Q: What chemical problem does this site pose for a binder?

A: The target, a response regulator transcription factor from a Terasakiella species (possibly just one domain of the protein), offers a largely helical surface where methionines and other nonpolar residues lie among charged and polar ones. A binder has to cover the greasy parts without stranding polar groups away from water.

Q: The target sequence is: MIRPRILIVEDTQSIRMMAASIVETLGGKVVGVANDGIEAEEKFLKHKPDLTLLDIEMPNRNGIDTLSTLLNIQGDAKIVMLTAVGDISVAERCIRLGACGYLMKDFQSPEFKDGLKQLLDTA

The starting minibinder, 69 residues long, is: MESTIEVLERFERGNNVYALARYTYPDPNDPDNWVYQDFMVFKVKGLSDEEIIEKFGPMIERLAALEYD

What kind of evidence is there?

A: The structures and the changes in binding all come from computer predictions, and none is measured.

Q: What does the binder variant L63Y/L66H do?

A: In the binder's helix, L63 rests against target A20, S21, E24 and V30, and L66 against V30, V31 and V33. The pair is predicted to diminish binding greatly, and no reliable bound arrangement emerges. The rings may fit poorly where leucines sit, though neither substitution can be blamed alone.

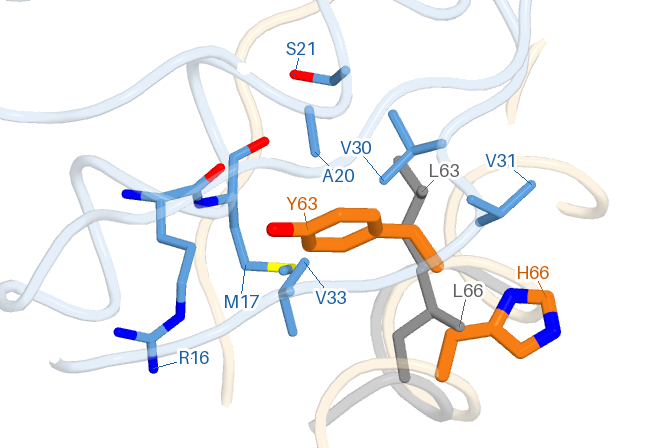
L63Y/L66H overlaid on the earlier design's pose near target A20, S21, V30 and V33, with old side chains gray, new ones orange and target residues blue. These views use one predicted model apiece and draw its polar contacts as dashes; the discussion ignores those that don't recur across predictions.

Q: And F42P, in the binder's third strand?

A: F42 contacts target T25, L26 and K113. Proline is predicted to diminish binding. It meets I22 and T25 but leaves L26 and K113, and it may also distort the strand.

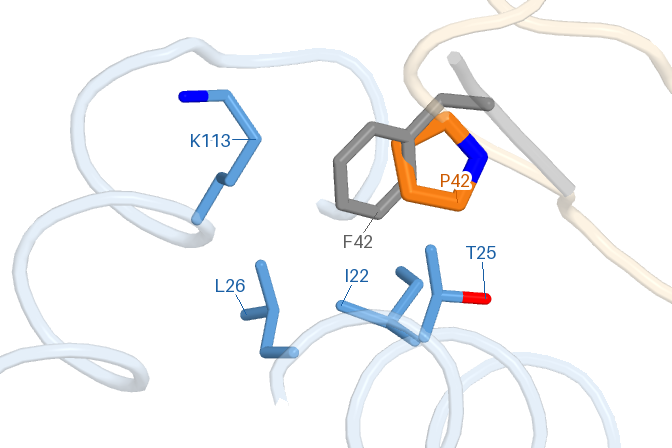
F42P beside target I22, T25, L26 and K113.

Q: What about D38E, on the same strand?

A: D38 only grazes target S14, M17 and M18. Predicted binding hardly changes, so the parent sequence, the best so far, stays. Glutamate keeps the charge and just brushes M17 and M18.

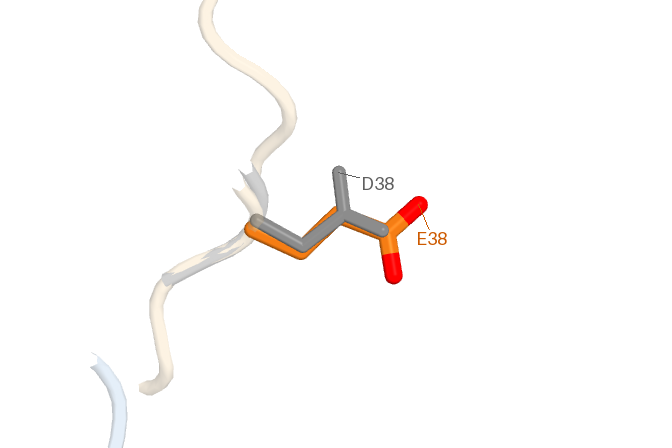
D38E, with no target residue near enough to draw.

Q: And D38L, at that same lightly touching position?

A: This is predicted to diminish binding sharply, leaving no dependable pose. The sparse contacts don't explain it, but since glutamate is tolerated, charge or polarity may matter here.

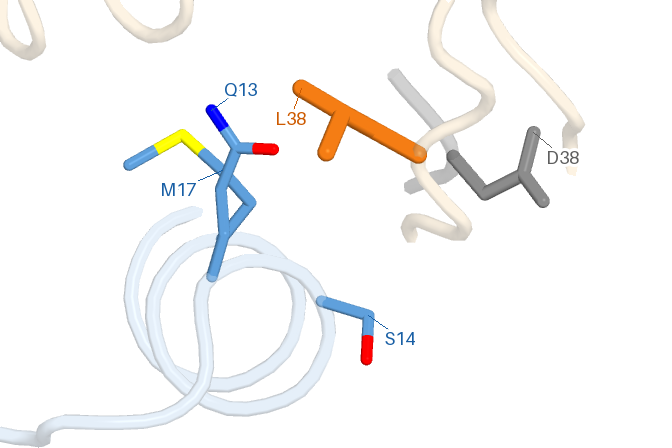
D38L near target Q13, S14 and M17.

Q: How does F56W fare?

A: F56, in the helix, skims target T25. Predicted binding stays about level, and the substitution is not kept. Tryptophan settles against T25, and binder N16 gains a hydrogen bond to target K113, so added contacts need not bring a benefit.

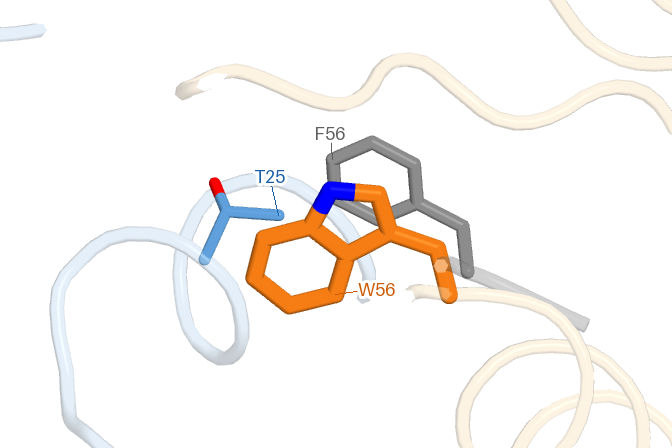
F56W beside target T25.

Q: What happens with F11M, in the first strand?

A: F11 leans on target Q108. The prediction is essentially unchanged, and the parent sequence stands. Methionine finds no steady partner while packing shifts elsewhere, suggesting the ring's contact is dispensable.

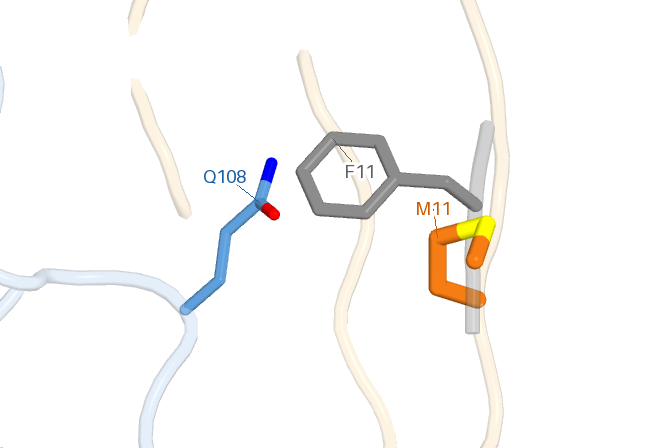
F11M near target Q108.

Q: And R13Y/F42M?

A: R13, in the first strand, touches target Q108, while F42 meets T25, L26 and K113. Together the substitutions are predicted to diminish binding. Tyrosine hydrogen-bonds to Q108 and methionine keeps all three partners, though binder F11 loses Q108. These contacts don't reveal which substitution is responsible.

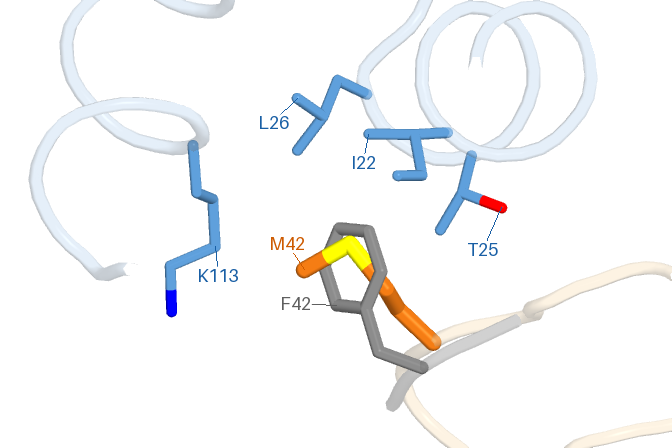
F42M among target I22, T25, L26 and K113.

Q: What does Q37K/F39R do to the third strand?

A: Q37 hydrogen-bonds to target Q13 and touches M17, and F39 covers M17 and S21. The variant is predicted to diminish binding severely, with no trustworthy placement on the target. Two new positive charges may be unwelcome around the nonpolar M17.

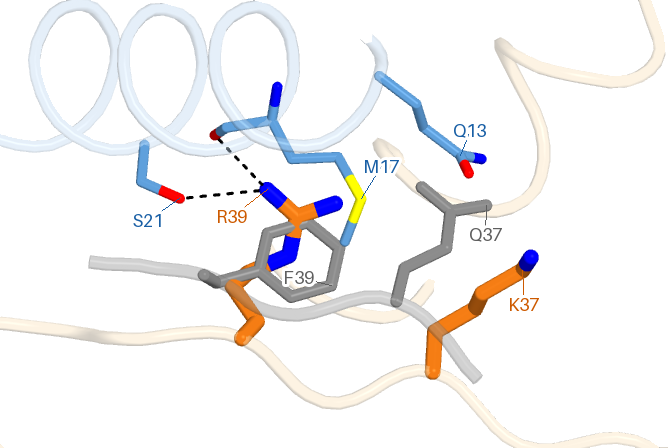
Q37K/F39R near target Q13, M17 and S21.

Q: And Q37A, which trims that glutamine facing target Q13 and M17?

A: It is predicted to boost binding, and it enters the parent sequence. Alanine gives up the hydrogen bond and scarcely reaches either residue. Perhaps that bond does not repay the cost of immobilizing and dehydrating glutamine.

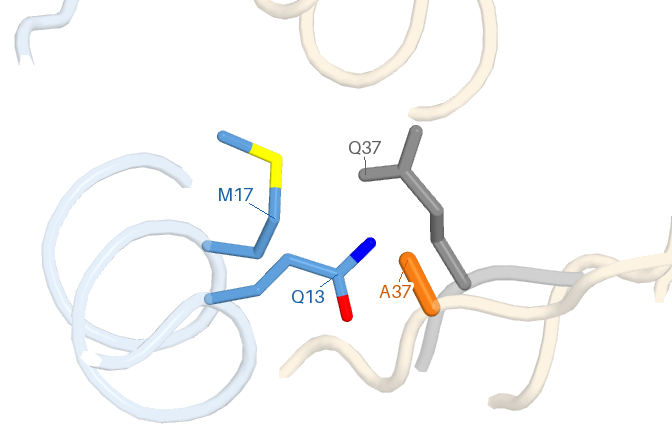
Q37A beside target Q13 and M17.

Q: What about F42D, replacing the ring that meets target T25, L26 and K113?

A: Aspartate is predicted to diminish binding. It keeps T25 and forms a salt bridge with K113, but loses L26, while binder F11 and R13 lose interactions with target Q108. The charge pair seems a poor trade for nonpolar packing.

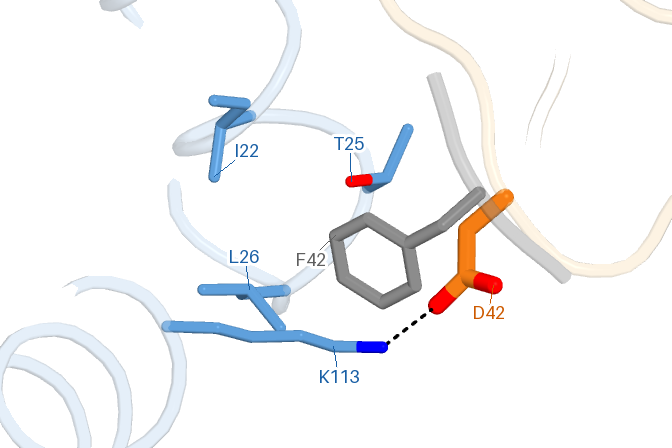
F42D facing target I22, T25, L26 and K113.

Q: And F42Q, a neutral replacement for the same ring?

A: That is predicted to diminish binding greatly. Glutamine retains only target T25, and binder R13 loses its hydrogen bond to Q108. Having neither L26 packing nor a salt bridge may explain the larger drop.

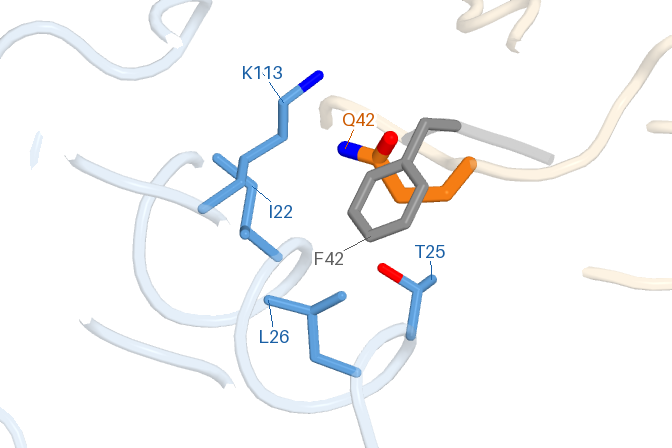
F42Q alongside target I22, T25, L26 and K113.

Q: What comes of Y18L, in the second strand?

A: Y18 lightly brushes target F107 through P110, and K113. Leucine is predicted to diminish binding. It grazes only F107, and binder M40 loses target M18. Tyrosine's reach may support this region despite its faint contacts.

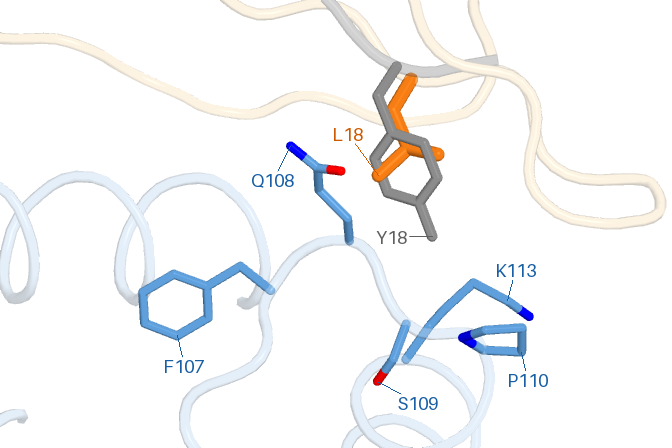
Y18L near target F107, Q108, P110 and K113.

Q: And E67W, near the helix's end?

A: E67 forms a salt bridge with target R16 and lies against M17. Tryptophan is predicted to diminish binding steeply, and the pose becomes uncertain. Lost charge pairing and added bulk are both plausible causes.

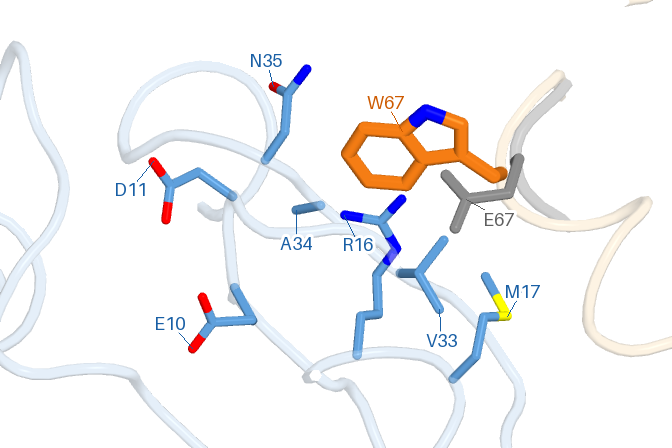
E67W near target R16, M17 and V33.

Q: How about F11G/N16L?

A: F11 contacts target Q108, and binder N16, in the second strand, now hardly reaches K113. The pair is predicted to boost binding, and both are carried forward. Glycine has no steady contact, but leucine nestles against Q108, S109, P110 and K113, and binder R13 shifts its hydrogen bond to Q108's backbone. Better coverage of this target loop and helix may be the reason, though the credit cannot be divided.

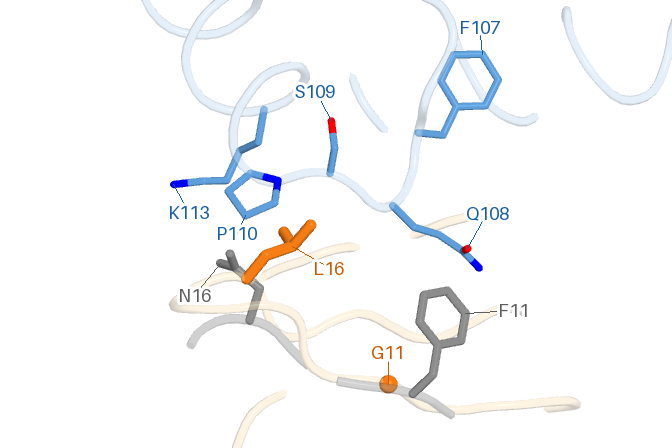
F11G/N16L beside target Q108, S109, P110 and K113.

Q: What does F42L do?

A: In the current parent sequence, F42 touches target I22, L26 and K113. Leucine is predicted to boost binding and is kept. It holds L26 and K113 while giving up I22, so the gain may reflect a better-fitting nonpolar shape.

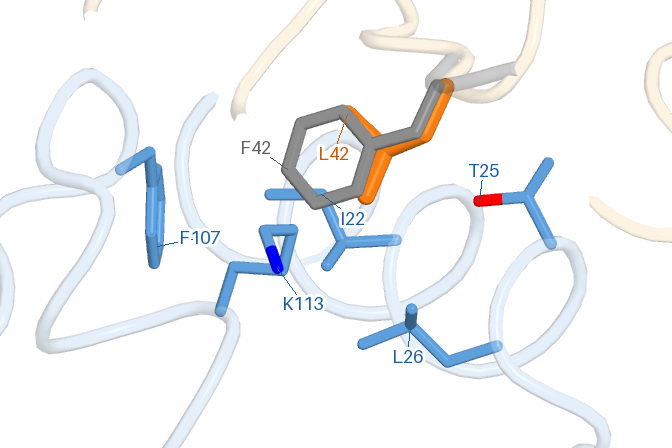
F42L among target I22, L26, F107 and K113.

Q: And F39R by itself?

A: F39 covers target M17 and S21. Arginine is predicted to diminish binding heavily. It still reaches both, though binder L66 loses target V33. Burying a charge against methionine is probably costly, which also fits Q37K/F39R.

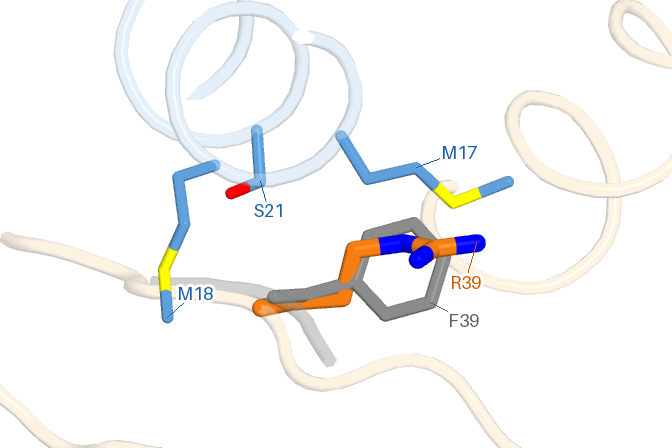
F39R against target M17, M18 and S21.

Q: Which design comes out best overall?

A: F11G/N16L/Q37A/F42L, which is predicted to boost binding greatly over the start and has a confidently modelled interface. Its sequence is: MESTIEVLERGERGNLVYALARYTYPDPNDPDNWVYADFMVLKVKGLSDEEIIEKFGPMIERLAALEYD

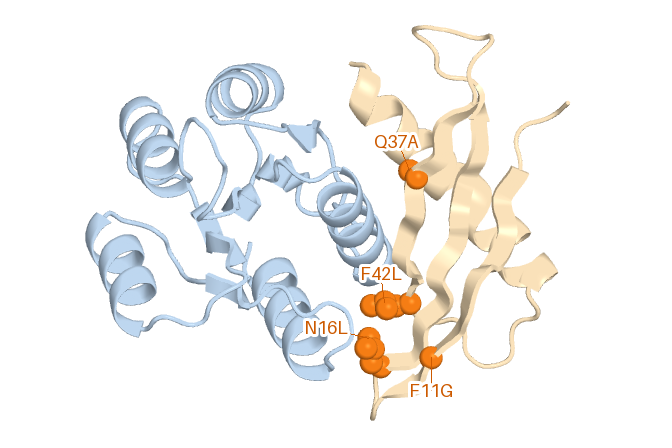
The final complex, with the target pale blue, the binder pale orange and side chains that differ from the start as orange spheres.

Q: So what does this target want from a binder?

A: The predictions favor well-fitted nonpolar side chains: binder F39 over target M17 and S21, L42 against L26 and K113, and L63 and L66 around V30. They also favor binder L16, introduced with G11, against target Q108 to K113, and tyrosine over leucine at binder position 18. Modelled salt bridges from binder E67 to target R16 and binder R62 to target E24 accompany this packing, as does a backbone hydrogen bond from binder M40 to target S21.

On the binder, alanine is preferred to glutamine at 37, and an acidic residue to leucine at 38. The predictions argue against arginine at 39, proline or the polar aspartate and glutamine at 42, tryptophan at 67, and tyrosine with histidine at 63 and 66.